Target, UPF0102 protein LA_2381 from Leptospira (possibly one domain of it): MSKLKKRKGDEGESIASNFLISLDHEILKRNYRFLHCEIDIISVKEEVLYFSEVKFWKEFKFFDPRFTFNLAKQTKMRKAAKGFLAENLSFQNHFVSFCLVSVNEKKGCKYYLDLF
Binder, the 71-residue minibinder we start from: MVPLVEVPVDRLDGPREVAFLDRALRRALRIARRRAARENPEQDYVILNAGPYVFRFDKREGRLVVERLDQ

A model of the two together, with the target as the first chain:
Amino acid sequence: MSKLKKRKGDEGESIASNFLISLDHEILKRNYRFLHCEIDIISVKEEVLYFSEVKFWKEFKFFDPRFTFNLAKQTKMRKAAKGFLAENLSFQNHFVSFCLVSVNEKKGCKYYLDLF
Amino acid sequence: MVPLVEVPVDRLDGPREVAFLDRALRRALRIARRRAARENPEQDYVILNAGPYVFRFDKREGRLVVERLDQ
């Protein structure tokens, strides 16, 4: 991966993080790995943990976010959430939401929560 | 208000699961109603996960349904 492509990915995740903070989320972890599963951003707001993937677009297009996460991906994300909760017992009574943050070139964000 | 919560009656694994679901359902309904009003205006549903349970709230019917995942 080139340094330029990696830098854009890191910038996009920072934009997504700041977006979530503006919605009163606390960022708990970025780039969380559990076994073969990776979660881009883990955040908390009130009684819910949010496990978010960040996707980058030149420009937003209409799409159905449900097709972004096939069953294999959903299974991996659920496994990662289980791992995180096992490592962080203070959150054992929180609910979990699986989410997508889309970021465009103009630093705009679209947020899709409760995907599955 | 009757009924605001629907639990598909499957075999429950005893008093501990019943107690967990009772607490989780009350919290899930509260959270789902608040989120439906404030955070997800474009979606007809709210989904919350807790362990093997998925709590699905239908905004039009004001109904919470619980599913237990096999995995």

The target's site is built from three neighboring stretches plus two side chains from helices. One stretch runs from Lys45 to Tyr50 and carries the acidic pair Glu46 and Glu47. The second, Asn93 to Phe98, has the aromatic ring of Phe95 near its middle. The third, Leu113 to Phe116, mixes greasy residues with the acidic Asp114. Arg66 and Arg78 come from helices.

The binder meets this surface with one long helix, a short loop and two strands. On the helix, Arg27, Ala28 and Ile31 sit by Phe95, while Arg34, Arg35 and Glu39 form salt bridges with Glu46, Asp114 and Lys45. In the loop, Asn40 packs against Leu113 and the Gln43 side chain hydrogen-bonds to that residue's backbone. On the first strand, Ile47 and Leu48 make greasy contacts, and Asn49 pairs backbone to backbone with Val96. Phe55, on the second strand, also reaches Phe95.

Each step mutates the running best, and a variant replaces it only if it comes out ahead. All structures here, and the direction of every change in binding, are computed predictions that no experiment has confirmed.

### Step 1: R27E/A28D/Q43L/L69I

Together these four mutations bring a large predicted loss, so the starting design remains the running best. Arg27 had a salt bridge with target Glu47, a hydrogen bond to the backbone of Asn93 and packing on Phe95, where Ala28 also packed. Gln43 held the Leu113 backbone, and Leu69 lay on Arg78. The variant has no dependable predicted pose, so its new contacts can't be read. A likely contributor is charge: two new acids on the helix would face an already acidic patch.

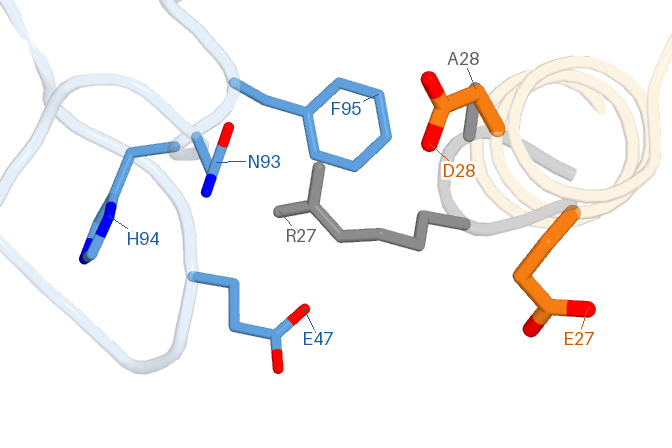
Close-up of R27E and A28D, old side chains gray, new ones orange, and target residues Glu47, Asn93, His94 and Phe95 blue. In every panel, a dashed line is a polar contact in that particular model; the text follows the consensus of the predictions, so the two can differ.

### Step 2: R27K/I31L/E39L/F55Q

Predicted affinity is far lower, and the starting design stays in place. Three of the mutations are on the helix and F55Q is on the second strand. Before the change, Ile31 packed on target Glu47, Val48 and Phe95, Glu39 paired with Lys45, and Phe55 packed on Phe95. No reliable complex is predicted afterward. Leucine at 39 can't form a salt bridge with Lys45, which may be part of the cost, but the four changes can't be separated.

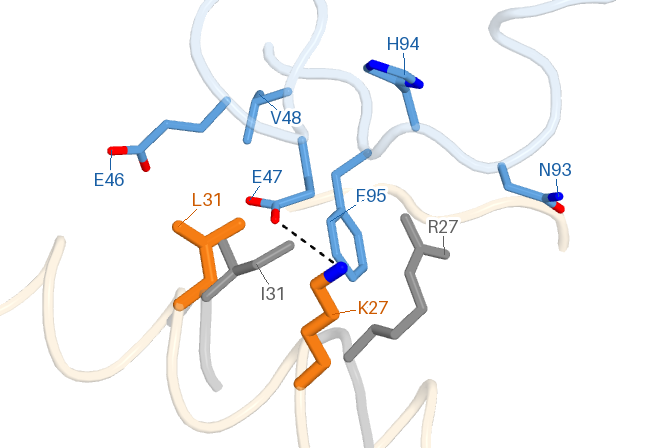
Close-up of R27K and I31L, with target residues Glu46, Glu47, Val48, Asn93, His94 and Phe95.

### Step 3: A24L

This single mutation gives a predicted gain, and Leu24 is carried forward in the new running best. Position 24 lies on the helix, where alanine only grazed target Phe95; leucine packs against it properly. The larger greasy side chain probably covers more of the ring. There are trade-offs: Arg27 loses its salt bridge with Glu47 and Arg35 no longer packs on Asp114, while the backbone of Ile47 gains a hydrogen bond to Asp114.

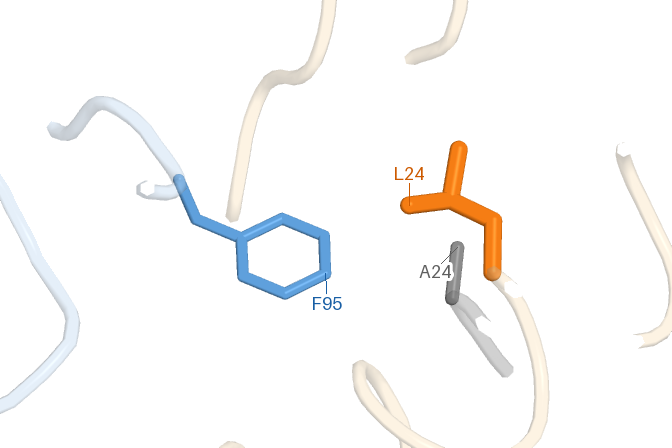
Close-up of A24L beside target residue Phe95.

### Step 4: R30V/R34I/N40S/F55L

The outcome is a predicted loss, and the running best is unchanged. On the helix, Arg30 had a salt bridge with target Glu47, and Arg34 had salt bridges with both Glu46 and Glu47; valine and isoleucine make no lasting contact there. In the loop, Ser40 keeps only a trace of Asn40's contact with Leu113 and Asp114. Leu55 still packs on Phe95. The inference that fits best is the removal of two positive charges from an acidic patch, though no single mutation is isolated.

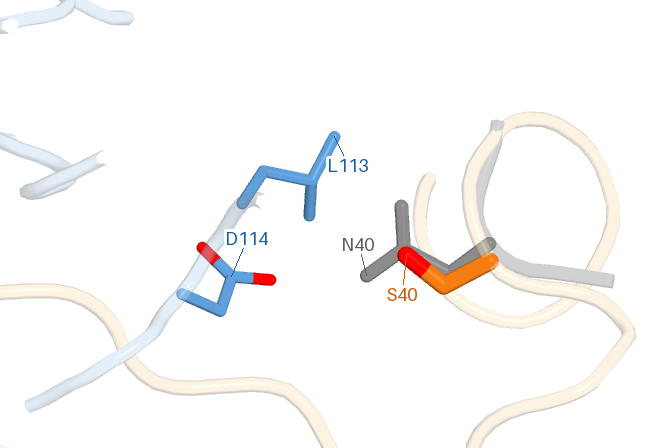
Close-up of N40S, with target residues Leu113 and Asp114.

### Step 5: L24M/I47V/A50P/F55W

Here the predicted loss is large, and nothing is carried forward. Leu24, Ala50 and Phe55 all packed on target Phe95, from the helix and the two strands. Ile47 packed on Asp114 and Phe116, with its backbone hydrogen-bonded to Asp114. The variant's pose can't be trusted. Proline is a plausible problem, since it lacks the backbone N–H that strands use for pairing, but the other three changes may matter as well.

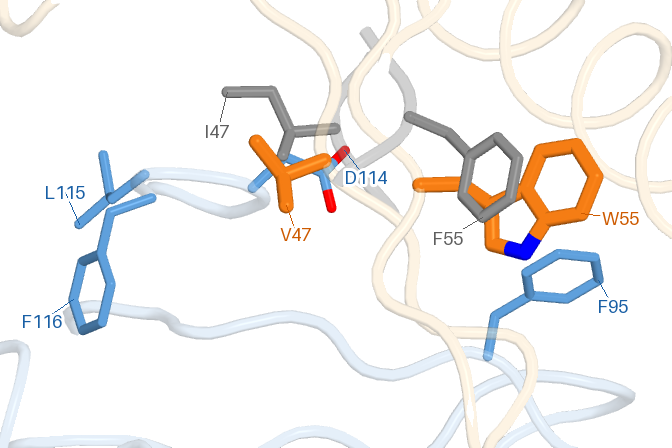
Close-up of I47V and F55W, with target residues Phe95, Asp114, Leu115 and Phe116.

### Step 6: N40L

Predicted affinity is about the same, so the running best keeps Asn40. This loop residue packed on target Leu113 and hydrogen-bonded to Asp114. Leucine, tested alone, makes no lasting contact in the new pose. Losing those contacts without a predicted penalty suggests that they contributed little overall.

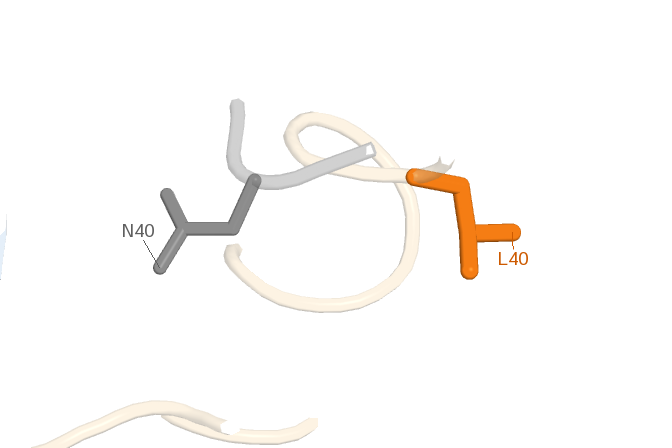
Close-up of N40L, with the old binder laid onto the new pose and no target residue close enough to be drawn.

### Step 7: L29D/E39D/N40L/F57L

This combination gives a predicted gain, and all four mutations enter the running best. Glu39, near the end of the helix, had a salt bridge with target Lys45 and a hydrogen bond to Tyr50, but also sat close to the like-charged Glu46. Asp39 keeps just the salt bridge. Leu40 now packs on Leu113, unlike in step 6. Positions 29 and 57 touch nothing on the target before or after. The shorter acid may ease the repulsion from Glu46, but the gain belongs to the set and can't be assigned to one member.

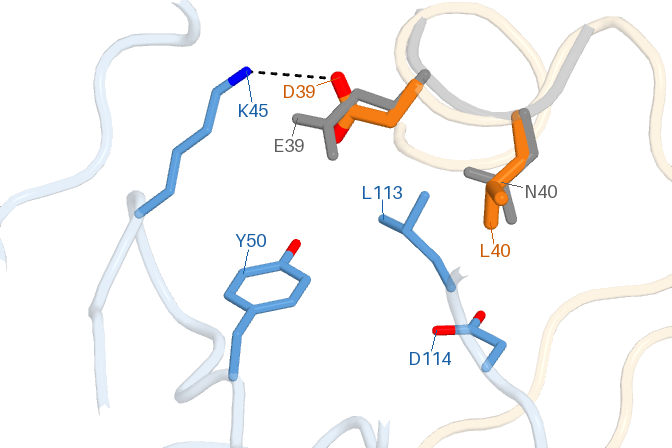
Close-up of E39D and N40L, with target residues Lys45, Tyr50, Leu113 and Asp114.

### Step 8: L48W

A large predicted loss follows, and Leu48 stays. On the first strand, this leucine packed on both Val48 and Phe95 of the target. Tryptophan keeps Phe95 but drops Val48. Elsewhere, Arg35 stops packing on Tyr50 and Tyr45 stops packing on Asp114, while Arg27 regains a salt bridge with Glu47. The simplest inference is size: the bulkier ring system seems to fit poorly and disturb its neighbors.

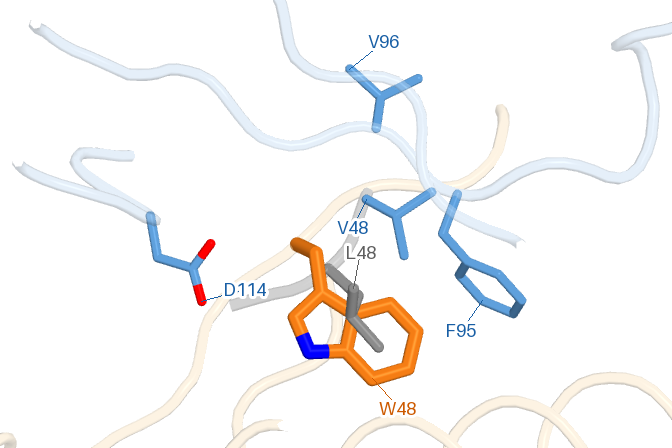
Close-up of L48W, with target residues Val48, Phe95, Val96 and Asp114.

### Step 9: D39G

Removing this one side chain lowers predicted affinity sharply, and Asp39 is kept. It sits near the helix end and forms a salt bridge with target Lys45. Glycine has no side chain to offer, and the predicted complex is no longer dependable. Because the mutation stands alone, the loss can be tied to position 39, most likely through the missing negative charge.

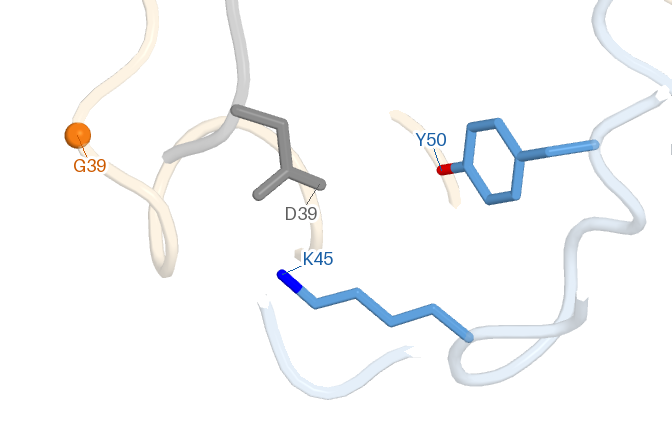
Close-up of D39G, with the variant laid onto the earlier design's pose and target residues Lys45 and Tyr50.

### Step 10: R16H/R38D/Q43Y/I47S

The set produces a predicted loss, leaving the running best as it was. Arg16 has no target contact in either version. Arg38, on the helix, loses its salt bridge with target Glu46 when it becomes aspartate. Tyr43 packs on Leu115 instead of holding the Leu113 backbone, and Ser47 still packs on Asp114 but no longer on Phe116. Salt bridges from Arg34 to Glu47 and from Asp39 to Lys45 also vanish, though Arg27 regains one with Glu47. Reversing the charge at 38 beside an acid is a likely contributor, not a proven one.

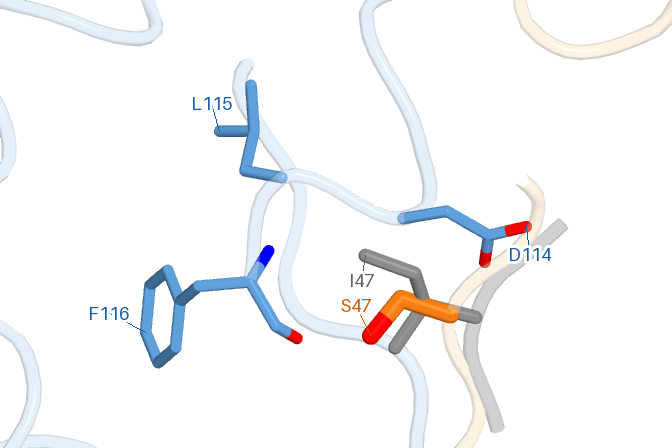
Close-up of I47S, with target residues Asp114, Leu115 and Phe116.

### Step 11: P15M

This mutation makes no real difference to predicted affinity, and Pro15 stays. The residue is at the start of the helix, away from the target, and neither proline nor methionine touches it. A neutral result is what one would expect from a position outside the interface.

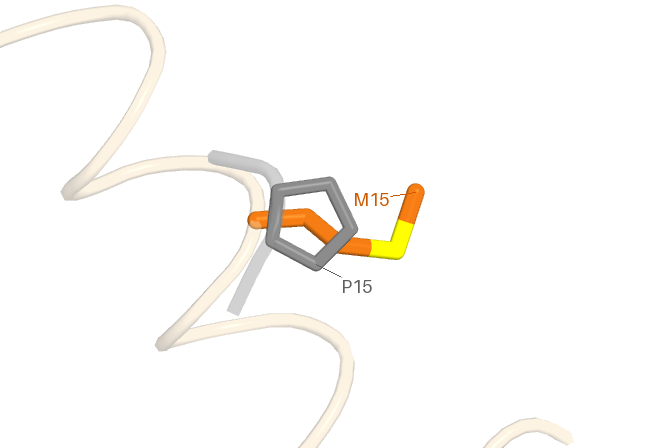
Close-up of P15M, with no target residue close enough to be drawn.

### Step 12: R27K

Predicted affinity falls heavily, and Arg27 is retained. In the running best, this helix residue hydrogen-bonds to the backbone of target Asn93 and packs on Phe95. The lysine variant yields no pose worth interpreting. Since lysine is also positively charged, charge alone evidently doesn't meet the need here; arginine's larger, flat end group probably matters. Unlike step 2, this step tests the swap by itself.

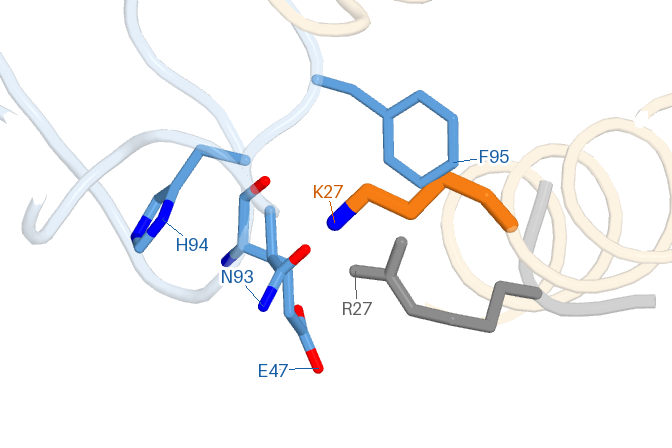
Close-up of R27K, with the variant laid onto the earlier design's pose and target residues Glu47, Asn93, His94 and Phe95.

### Step 13: R27V/R35I/R38Y/L40I

The result is another large predicted loss, with no change to the running best. Three helix arginines go at once. Arg27 served Asn93 and Phe95, Arg35 hydrogen-bonded to target Tyr50 and formed a salt bridge with Asp114, and Arg38 paired with Glu46. Leu40 packed on Leu113. The model finds no settled pose. Losing three positive charges opposite a partly acidic surface is a reasonable explanation, and step 12 shows that position 27 is sensitive by itself.

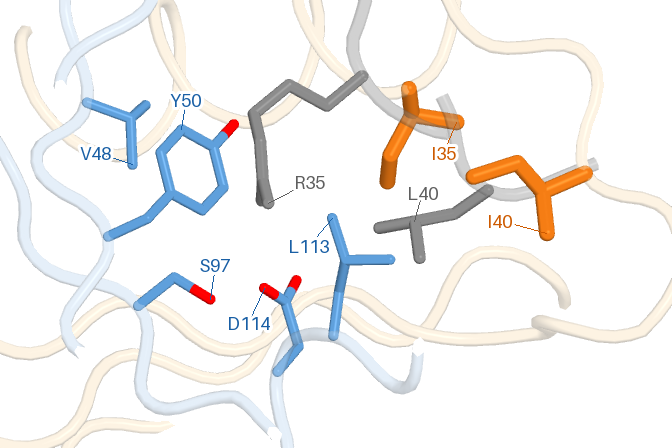
Close-up of R35I and L40I, with the variant laid onto the earlier design's pose and target residues Val48, Tyr50, Ser97, Leu113 and Asp114.

### Step 14: A28R/Q43H/A50E/V54D

Predicted affinity is much lower, so all four original residues remain. Ala28 on the helix and Ala50 on the first strand both packed on target Phe95. Gln43 held the Leu113 backbone, and Val54 only brushed Arg78. No credible pose emerges. Placing large charged side chains where small alanines met an aromatic ring probably hurts, but the step can't say which change matters most.

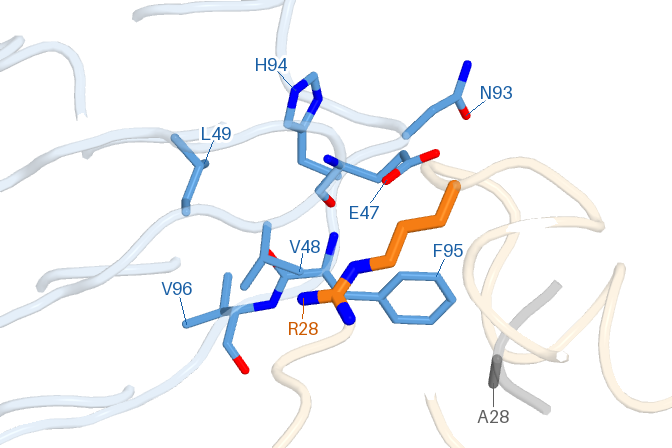
Close-up of A28R, with the variant laid onto the earlier design's pose and target residues Glu47, Val48, Leu49, Asn93, His94, Phe95 and Val96.

### Step 15: R27P/R34H/D39Q/Y45R

A large predicted loss again leaves the running best standing. Arg27, Arg34 and Asp39 lie along the helix, the last two in salt bridges with target Glu46 and Glu47 and with Lys45. Tyr45, on the first strand, packed on Asp114. The binding pose is lost in the prediction. Proline in the middle of a helix tends to disrupt it, which is one likely cause among several.

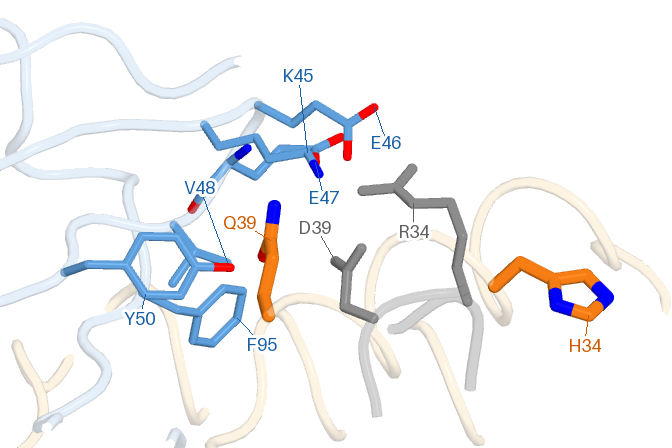
Close-up of R34H and D39Q, with the variant laid onto the earlier design's pose and target residues Lys45, Glu46, Glu47, Val48, Tyr50 and Phe95.

### Step 16: I47H

Although made alone, this mutation causes a large predicted loss, and Ile47 stays. The isoleucine packs on target Asp114 and Phe116 from the first strand. Histidine keeps both contacts, adds Leu115, and hydrogen-bonds through its side chain to the backbone of Asp114 and Leu115. Locally, that looks richer. Farther away, however, salt bridges from Arg34 to Glu47, Arg38 to Glu46 and Asp39 to Lys45 disappear. Their loss may outweigh the local gains; the contacts don't settle it.

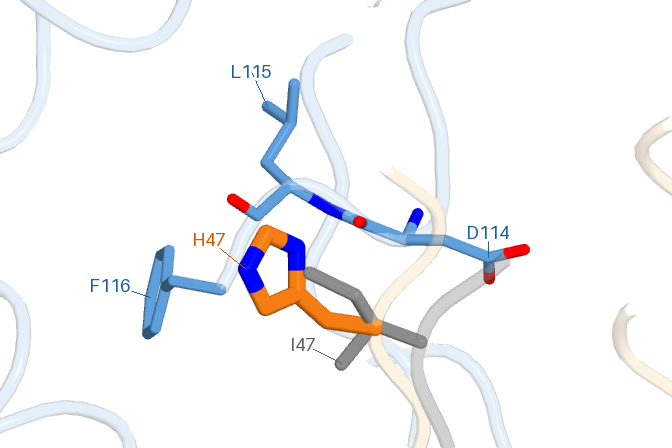
Close-up of I47H, with target residues Asp114, Leu115 and Phe116.

### Step 17: I31N

Predicted affinity drops by a large margin, and the running best keeps Ile31. This helix residue packs on target Glu47 and Phe95. With asparagine, no trustworthy complex is predicted. The two side chains differ little in size but greatly in polarity, so the likely problem is a polar group where a greasy one met the Phe95 ring.

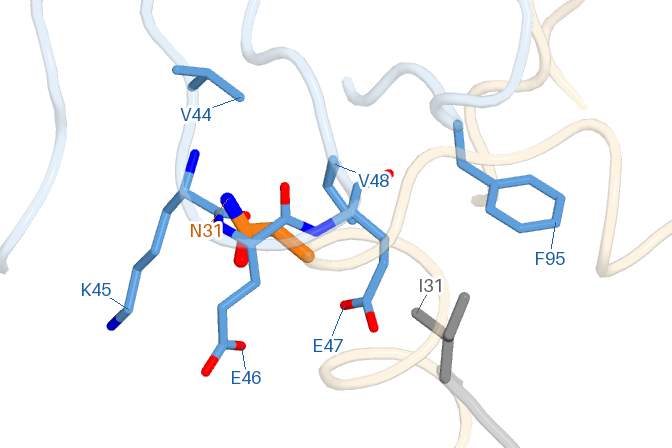
Close-up of I31N, with the variant laid onto the earlier design's pose and target residues Val44, Lys45, Glu46, Glu47, Val48 and Phe95.

### Step 18: L24V/R27H/L40S/L69W

The four changes together give a large predicted loss, and none is kept. Leu24 and Arg27 packed on target Phe95 from the helix, Leu40 on Leu113 from the loop, and Leu69 on Arg78 from near the chain's end. The variant's pose is too uncertain to read. Given step 12, replacing Arg27 is a probable contributor; the shares of the other three remain unknown.

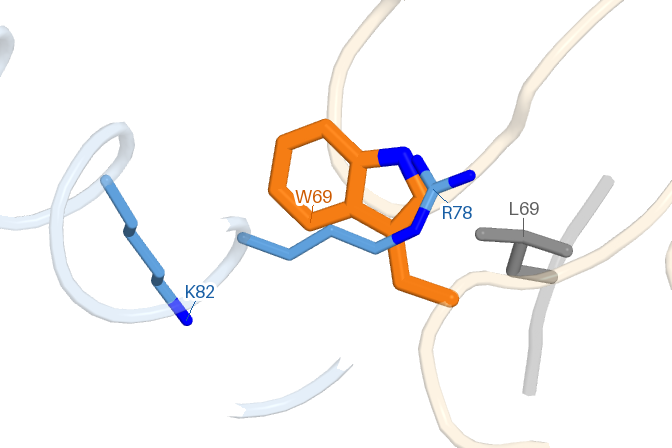
Close-up of L69W, with the variant laid onto the earlier design's pose and target residues Arg78 and Lys82.

### Step 19: I31V

Predicted affinity is essentially unchanged, so Ile31 remains. Valine packs on the same target residues, Glu47 and Phe95, although Arg30 loses its salt bridge with Glu47. Beside step 17, the comparison is instructive: a slightly smaller greasy side chain is tolerated at 31, while a polar one is not, which points to greasy character as the main need.

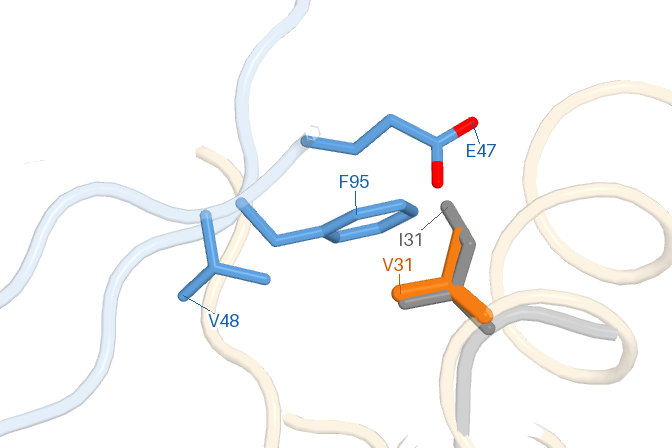
Close-up of I31V, with target residues Glu47, Val48 and Phe95.

### The overall best

The variant from step 7 is the overall best, with a predicted gain over the start and the mutations A24L/L29D/E39D/N40L/F57L: MVPLVEVPVDRLDGPREVAFLDRLLRRADRIARRRAARDLPEQDYVILNAGPYVFRLDKREGRLVVERLDQ

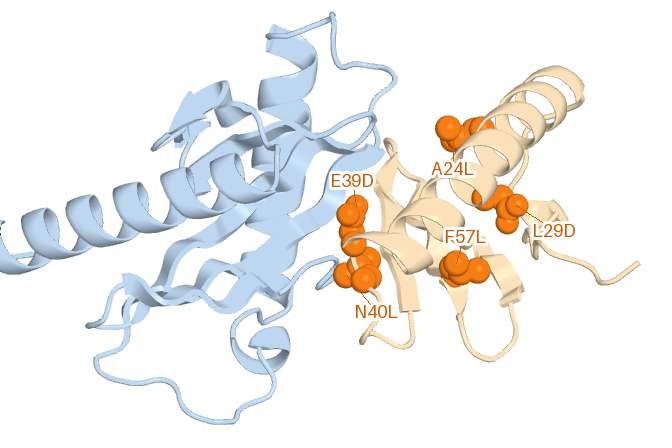
The whole final complex, target pale blue and binder pale orange, with the side chains that differ from the start as orange spheres.

### What this target wants from a binder

The predictions favor a greasy cluster around target Phe95. Leucine at 24 beats alanine in a direct test. Position 31 accepts isoleucine or valine but not asparagine, and leucine at 48 is preferred to tryptophan. Ala28, Ala50 and Phe55 belong to the same cluster, but their replacements were tried only in groups, so keeping them is the cautious choice.

Arginine at 27 is the most specific requirement: even lysine fails alone. Arginines at 30, 34 and 38 suit the acidic Glu46 and Glu47, and Arg35 suits Asp114 and Tyr50, though the evidence for these four comes only from combined mutations. Position 39 wants an acid to face Lys45. Glycine there is costly, while the preference for aspartate over glutamate rests on a grouped step.

At the other edge, isoleucine at 47 is favored over histidine. Leucine at 40 is acceptable and part of the best design, but neutral by itself. Gln43, which holds the Leu113 backbone, was changed only within losing groups. Asn49, with its hydrogen bonds to Arg78, Val96 and Phe116, was never tested, so its importance is only suggested by its contacts.

What to avoid, then, is polar or oversized side chains in the Phe95 cluster, lost or reversed charge opposite the acidic pair, and judging a mutation by its local contacts alone, as I47H shows.